Scientist: What is the target here, and where on it does the binder sit?

Colleague: It is a DUF7738 domain-containing protein from Flavobacteriaceae, and the sequence may be only one domain of it. The site is mostly strands, with loops at its edges. Its greasy residues include L83, M84, V121, M128, I132 and I133, its positive charges include K81, R130 and K134, and one loop offers W145, N146, P147 and G148.
Target sequence: MGIFDFRDPSKRKKQSTPISVECTATEIFLNNTSISFPTNYTVLKNILGEASRIEPIKNTNNKVYLWDDFGIYCSTANPDKMLMLLLVEDNRYGLGHQPLKNFEGNVSIDGKPMAENIQNVDIDRPYMIRSIIKEQKQVAIAIGWNPGV

Scientist: And the binder we start from?

Colleague: A 92-residue minibinder that meets the target with its first two helices. Helix 1 runs past M84, L83 and W145, with its early acidic residues near K134. Helix 2 lies across V121, I123 and R130.
Starting design: MSEEYREEIEDLLDLAFSVYQQIIRYLVLLPPDDPLYKKARRYYKRYVELYKRFKNDPDVDPEELIAELEEVLEKFKRVLRRLIKRQNEENQ

Predicted structure:
Amino acid sequence: MGIFDFRDPSKRKKQSTPISVECTATEIFLNNTSISFPTNYTVLKNILGEASRIEPIKNTNNKVYLWDDFGIYCSTANPDKMLMLLLVEDNRYGLGHQPLKNFEGNVSIDGKPMAENIQNVDIDRPYMIRSIIKEQKQVAIAIGWNPGV
Amino acid sequence: MSEEYREEIEDLLDLAFSVYQQIIRYLVLLPPDDPLYKKARRYYKRYVELYKRFKNDPDVDPEELIAELEEVLEKFKRVLRRLIKRQNEENQ
Repeated sequence: MGIFDFRDPSKRKKQSTPISVECTATEIFLNNTSISFPTNYTVLKNILGEASRIEPIKNTNNKVYLWDDFGIYCSTANPDKMLMLLLVEDNRYGLGHQPLKNFEGNVSIDGKPMAENIQNVDIDRPYMIRSIIKEQKQVAIAIGWNPGV
Repeated sequence: MSEEYREEIEDLLDLAFSVYQQIIRYLVLLPPDDPLYKKARRYYKRYVELYKRFKNDPDVDPEELIAELEEVLEKFKRVLRRLIKRQNEENQ
């Protein structure tokens, strides 16, 4: 075995680039791609790659898509619409779904890194972003659809 | 504010948000001028104001905040029940 195994793609796991979420006054960029909500799996797949798990929701036509290595999940509504993406920073406090790893990507708002205990629930943006707090700790970030006014 | 109050407020915020997540699954199918759409938006605005008060106002009265969050939660539940009932009637 050589020092570097460049000839076997399965052994050279793609280096995990941190997931980047940039929120401006008008847009969310996921890995430098502008996204809007509602979205769909094709859009998210082109940005994040294939979901690691897809789980049906009993008694509905809806599914949960999980990117376990990124700590990200979302569920569908009206079977193919995704209204919200959950970035689960502490999967012990999951909101009904538990990615296998915690989200460790970067989130910025208006050019500044999102700090723990972010208190931005924005009624004035064309999207939603919310910190989910348990035991005085941010355990997840939700980004998604802000129904219009 | 005591740790017991903080935990209770955090639980209420989480529960109200989870009910709102269910509500928006119906709103995506509605025109914005639907009365239930408008109510959901108004109650969500109130939820956001309460959330910001919890996070930003060191002088907030925790018992007052709890009572106001419980009221928003009940309003969310009422909207959701009406949305579910309307959908069930349309599926008959």

Scientist: How solid are the outcomes we are about to discuss?

Colleague: Every structure and every verdict on binding is computed; nobody has measured any of it.

Scientist: Then take the first mutant, Q21V with R41W. Q21, on helix 1, packs against the target's M84. R41, on helix 2, only grazes P147 and G148. What do these replacements do?

Colleague: Together they are predicted to improve binding by a large margin, so both are carried forward. V21 still packs on M84, while W41 now lies against the target's I123, N146, P147 and G148. A likely reason is that a large aromatic side chain covers this loop better than arginine did, though the pair is never split, so Q21V may share the credit.

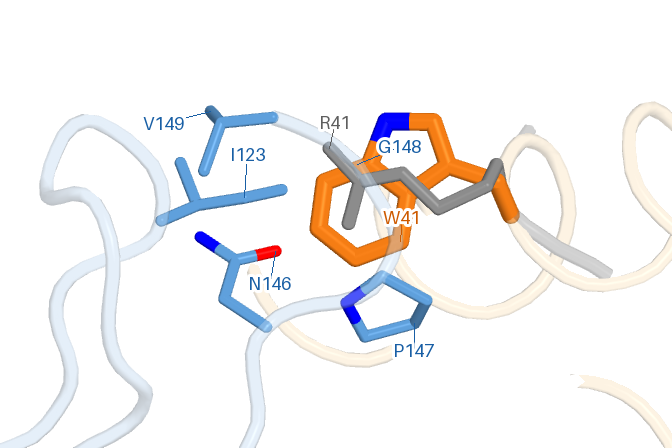
Close-up of the R41W replacement near the target's I123, N146, P147 and G148, with the old side chain gray, the new one orange and the target's residues blue. Here and below, any dashes link polar atoms that lie close in one sampled model; the text follows the consensus of the predictions, so the two can differ.

Scientist: Next come R25Y and L27Q, both on helix 1. R25 packs on the target's A77, and L27 sits against W145 and P147. Does the mutant hold up?

Colleague: No, it ranks far lower than the best design so far, which stays as it is. The binder is modelled in a different pose: Y25 reaches L95, I132, K134 and the backbone of Y93, while Q27 has only slight contact with M84. One plausible factor is that glutamine is too polar to replace leucine beside W145 and P147, but the two replacements can't be told apart.

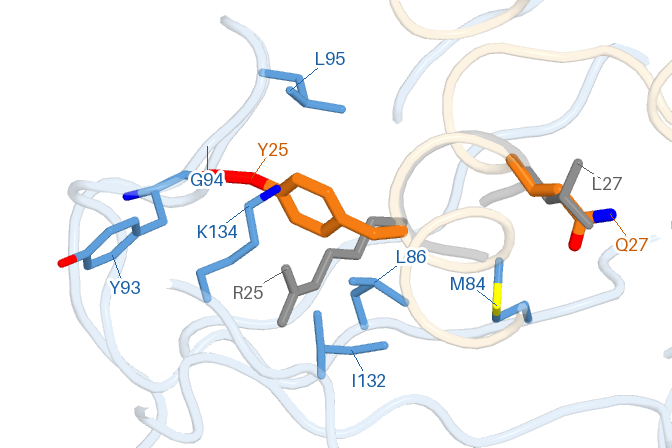
Close-up of R25Y and L27Q near the target's Y93, L95, I132 and K134, with the old binder laid onto the new pose.

Scientist: Now helix 2, with Y51F and K55V. Y51 packs on the target's V121 and R130 and hydrogen-bonds to the backbone of S131. K55 has only light contact with I118 and I133. What happens?

Colleague: This mutant is predicted to improve binding, and both replacements join the best design so far. F51 gives up the hydrogen bond but packs on V121, R130 and I133, and V55 rests on Q119. The gain may come from placing less polar side chains against a largely greasy strand. Which replacement matters more is unknown.

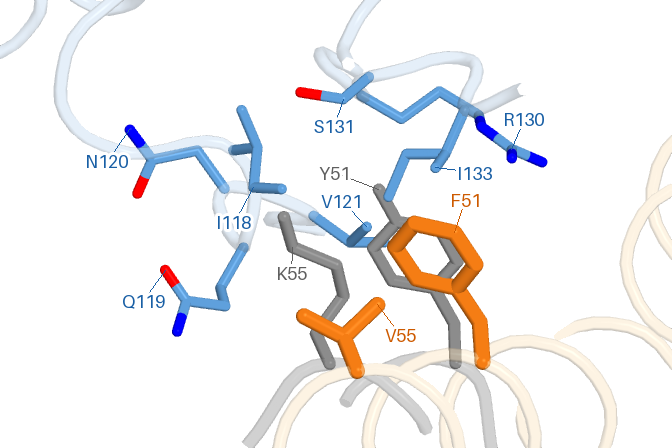
Close-up of Y51F and K55V near the target's Q119, V121, R130, S131 and I133.

Scientist: Back to helix 1 for F17I and I24R. F17 packs on the target's M84, R130 and A142, and I24 on L83 and W145. How does that pair fare?

Colleague: Far worse in rank, so neither replacement is kept. The prediction no longer settles on a trustworthy placement for the binder, which leaves no new contacts to read. Putting a positive charge where isoleucine met L83 and W145 probably hurts, and F17I also trades a large aromatic ring for a smaller side chain. The mutant can't say which does the damage.

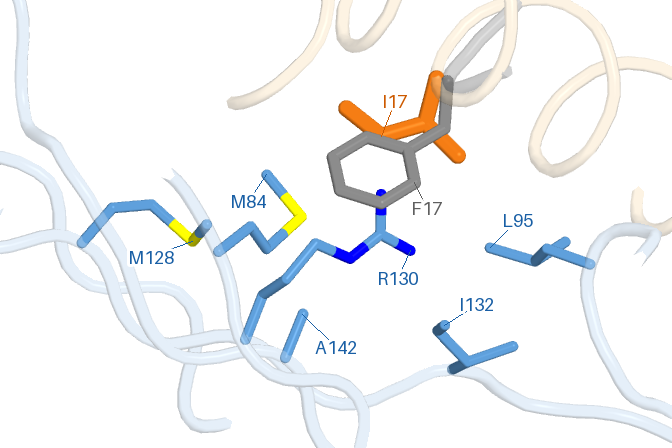
Close-up of F17I near the target's M84, M128, R130 and A142, with the variant laid onto the earlier design's pose.

Scientist: What about D14N and Y47D? D14, on helix 1, forms a salt bridge with the target's K134. Y47, on helix 2, packs on R130 and hydrogen-bonds to it.

Colleague: The mutant ranks better, and both replacements are carried forward. N14 now hydrogen-bonds to the backbone of the target's I133, and D47 forms a salt bridge with R130. Elsewhere, E10 regains I133, F17 gains M128, and the backbone of L13 hydrogen-bonds to R130. A negative charge facing R130 is a reasonable explanation, but D14N changes at the same time and could contribute.

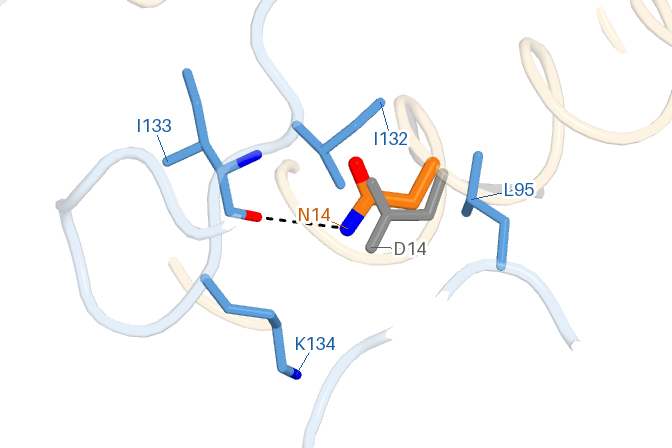
Close-up of D14N near the target's I132, I133 and K134.

Scientist: The next mutant combines Y37L and V55S on helix 2. Y37 packs on the target's W145 and P147 and hydrogen-bonds to the backbone of P147. V55 packs on Q119. Does losing the tyrosine matter?

Colleague: Not visibly: the mutant ranks level with the best design so far, which is left unchanged. L37 keeps only a faint contact with P147, while S55 both packs on Q119 and hydrogen-bonds to it. W41 also picks up N146. Perhaps the polar S55 suits the polar Q119 well enough to offset what is lost at 37, but that is a guess.

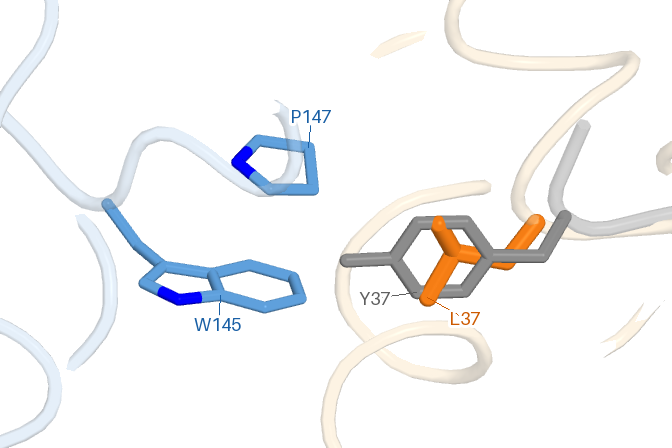
Close-up of Y37L near the target's W145 and P147.

Scientist: Then L13G and D47Y. L13, on helix 1, makes a hydrogen bond to the target's R130 through its own backbone. D47, on helix 2, has its salt bridge with the same arginine. What is the verdict?

Colleague: The pair is predicted to impair binding, so it is dropped. G13 has no lasting contact with the target. Y47 packs on R130 and hydrogen-bonds to it, much as the starting tyrosine did, but the salt bridge is gone. Y44 also loses its contacts with I123 and R130, and F17 loses L95. Losing the negative charge at 47 may be part of the cost, yet L13G could be just as responsible.

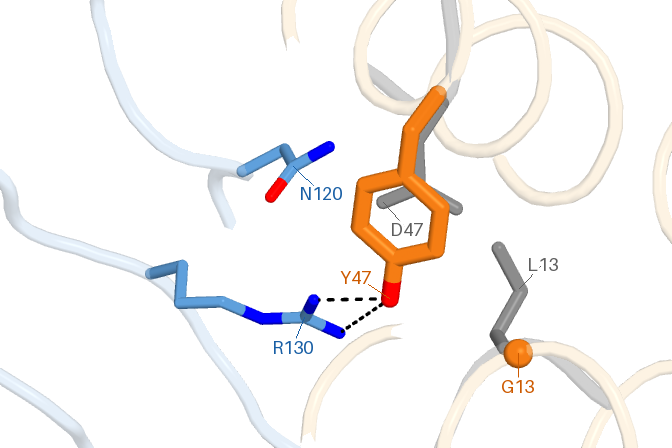
Close-up of L13G and D47Y near the target's N120 and R130.

Scientist: Helix 1 again, with E10K and V21I. E10 packs on the target's I133 and K134 and hydrogen-bonds to the backbone of E135 and Q136. V21 packs on M84. Surely reversing a charge beside K134 shows up?

Colleague: It makes no real difference to the predicted ranking, and the best design so far stands. K10 keeps only I133, R6 loses its packing on Q136, and I21 still covers M84. By charge alone a lysine near K134 looks unfavorable, so the contacts don't explain why the mutant holds its rank.

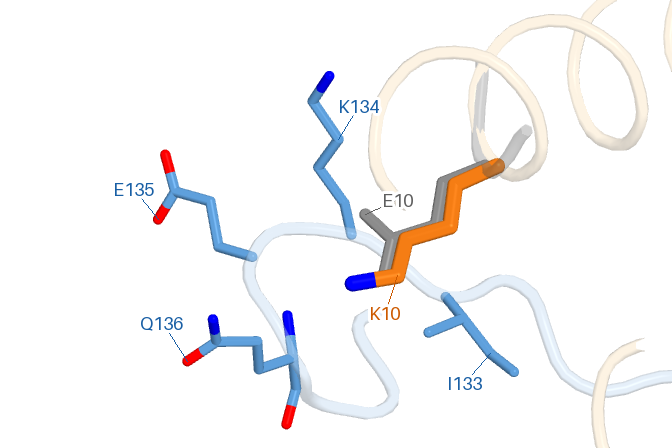
Close-up of E10K near the target's I133, K134, E135 and Q136.

Scientist: Two positions return to their starting residues in N14D and F51Y. N14 hydrogen-bonds to the backbone of the target's I133, and F51 packs on Q119, V121, R130, S131 and I133. Does going back undo anything?

Colleague: Little, it seems. The mutant ranks about equal, and N14 and F51 stay in the best design so far. D14 recovers its salt bridge with K134, and Y51 recovers its hydrogen bond to the backbone of S131 while still packing on V121, R130 and I133. Each position apparently has two workable chemistries, one leaning on polar contacts and the other less so.

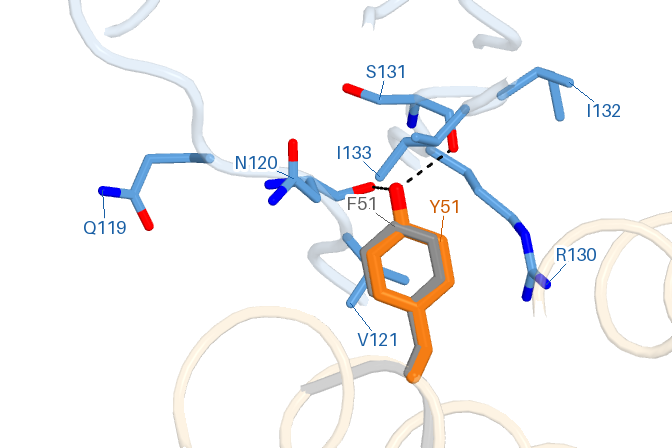
Close-up of F51Y near the target's V121, R130, S131 and I133.

Scientist: Position 10 comes up again, as E10P, together with Y20F. E10 has the contacts we described, to I133, K134 and the backbone of E135 and Q136. Y20, also on helix 1, only skims P147.

Colleague: That mutant falls far down the ranking and is set aside. No reliable placement is predicted, so again there are no new contacts to describe. Proline fits poorly inside a helix, and that is the likelier trouble, since E10K also gave up most of E10's contacts without a drop. Y20F is a small change at a residue with little contact, though it isn't tested alone.

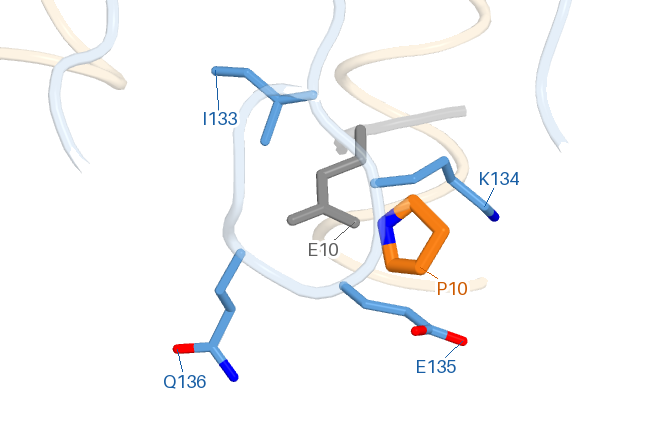
Close-up of E10P near the target's I133, K134, E135 and Q136, with the variant laid onto the earlier design's pose.

Scientist: Consider D11A with W41Y. D11, on helix 1, forms a salt bridge with the target's K134. W41, on helix 2, packs on I123, P147 and G148. Does either loss tell?

Colleague: The two designs come out about even, so the best design so far keeps D11 and W41. A11 has no lasting contact with the target. Y41 still packs on P147 and G148 and adds a hydrogen bond to N146, though it leaves I123. A second aromatic residue seems to serve at 41, which may be why the rank holds.

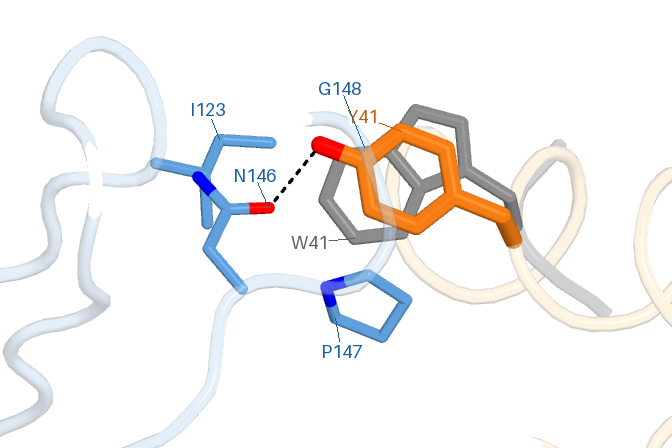
Close-up of W41Y near the target's I123, N146, P147 and G148.

Scientist: F17W and V21T are next, both on helix 1. F17 packs on the target's M84, L95, M128, R130, I132 and A142, and V21 on M84. Is there room for a bigger ring?

Colleague: Apparently so, since this mutant ranks on a par with the best design so far, which doesn't change. W17 keeps all of those neighbors except L95, and T21 still packs on M84. The backbone hydrogen bond from L13 to R130 disappears. Tryptophan is also large and aromatic, which probably lets it fill much the same space.

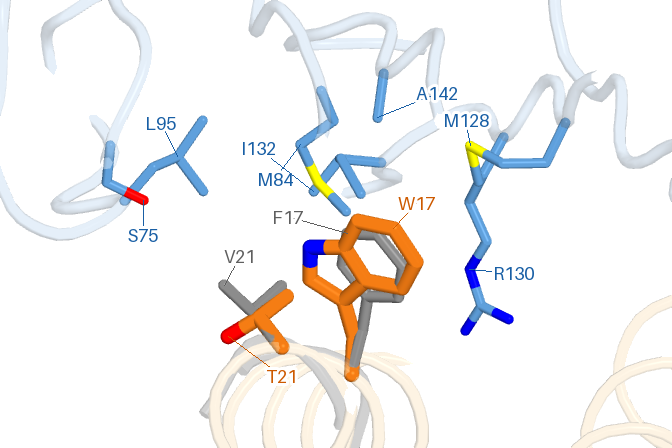
Close-up of F17W and V21T near the target's M84, M128, R130, I132 and A142.

Scientist: Now E7A and D47E. E7, on helix 1, lies only loosely against the target's K134, and D47 holds its salt bridge with R130.

Colleague: No clear change in rank, and neither replacement is adopted. A7 has no lasting contact, and E3 loses its hydrogen bond to Q136. E47 forms the salt bridge with R130 just as D47 does. Both side chains are acidic, which likely explains why they are interchangeable there.

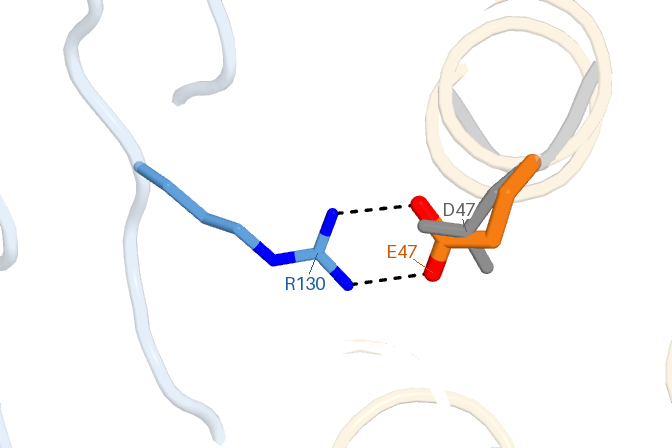
Close-up of D47E near the target's R130.

Scientist: Helix 2 again, with D47W and F51D. D47 pairs with the target's R130, and F51 packs on Q119, V121, R130, S131 and I133. The acid in effect moves from one position to the other.

Colleague: And the ranking barely moves, so D47 and F51 remain. W47 packs on V121 and R130, while D51 keeps only V121. N14 gains a hydrogen bond to R130, but L13 loses its own, and F17 lets go of I132. The broad contact of W47 may make up for what is lost at 51, though the contacts don't settle it.

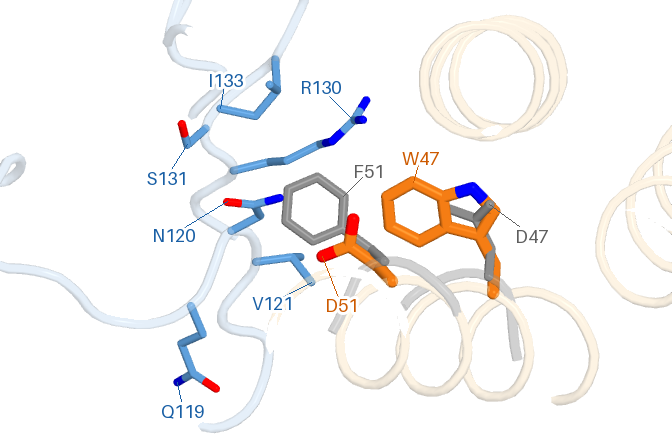
Close-up of D47W and F51D near the target's Q119, V121, R130, S131 and I133.

Scientist: Then I24Y and V48A. I24, on helix 1, packs on the target's L83 and W145. V48, on helix 2, packs on V121 and I123.

Colleague: The mutant is predicted to bind about as well as the best design so far, without displacing it. Y24 packs on L83, M84, W145 and P147 and hydrogen-bonds to the backbone of L83 and W145. A48 is left with slight contact to V121 and I123. The larger aromatic side chain at 24 may compensate for the smaller one at 48.

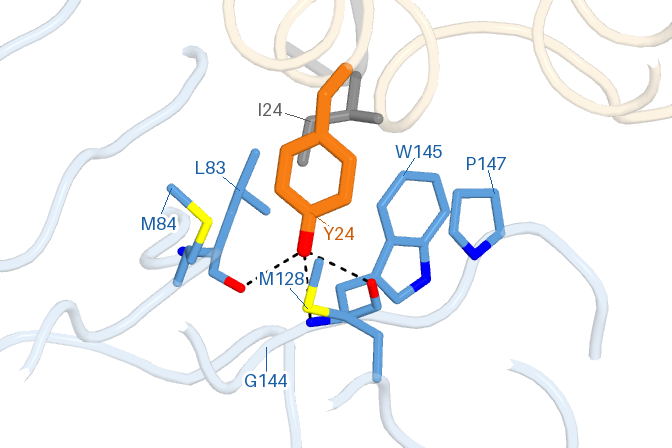
Close-up of I24Y near the target's L83, M84, W145 and P147.

Scientist: That is the last mutant. Which design finishes on top?

Colleague: The one carrying Q21V, R41W, Y51F, K55V, D14N and Y47D. It ranks far better than the starting design, and its modelled interface is confident.
Final design: MSEEYREEIEDLLNLAFSVYVQIIRYLVLLPPDDPLYKKAWRYYKRDVELFKRFVNDPDVDPEELIAELEEVLEKFKRVLRRLIKRQNEENQ

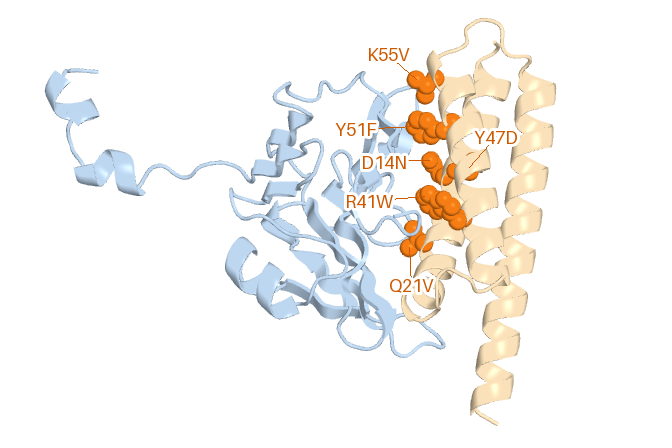
The whole final complex, with the target pale blue, the binder pale orange and the side chains that differ from the start shown as orange spheres.

Scientist: What does this target want from a binder, then?

Colleague: The predictions favor a greasy face on helix 1. Position 17 wants a large aromatic side chain to cover M84, M128 and A142: F and W both serve, while I appears in a failed pair. Position 24, against L83 and W145, accepts I or Y, and R appears in that same failed pair. Keeping L at 27, beside W145 and P147, looks prudent, because Q arrives with a lost pose. At 21, V, I and T all keep M84 covered.

Scientist: And helix 2?

Colleague: An aromatic residue at 41 suits the loop around P147 and G148, and W and Y rank alike there. At 47, facing R130, an acid is a sound choice, D or E. Y ranks lower there alongside L13G, yet W holds level alongside F51D, so the charge helps without being proven essential. Position 51 is forgiving: F, Y and even D are tolerated in their pairs.

Scientist: What should a designer avoid?

Colleague: Above all, proline at 10 in helix 1, where E and K both pass. Be wary too of placing charged or strongly polar side chains against L83, W145 and P147. Single polar contacts look more expendable: D11A, N14D and Y37L all hold their rank. But every mutant here changes two residues, so a tolerated loss may be hiding behind its partner, and each of these lessons remains a prediction.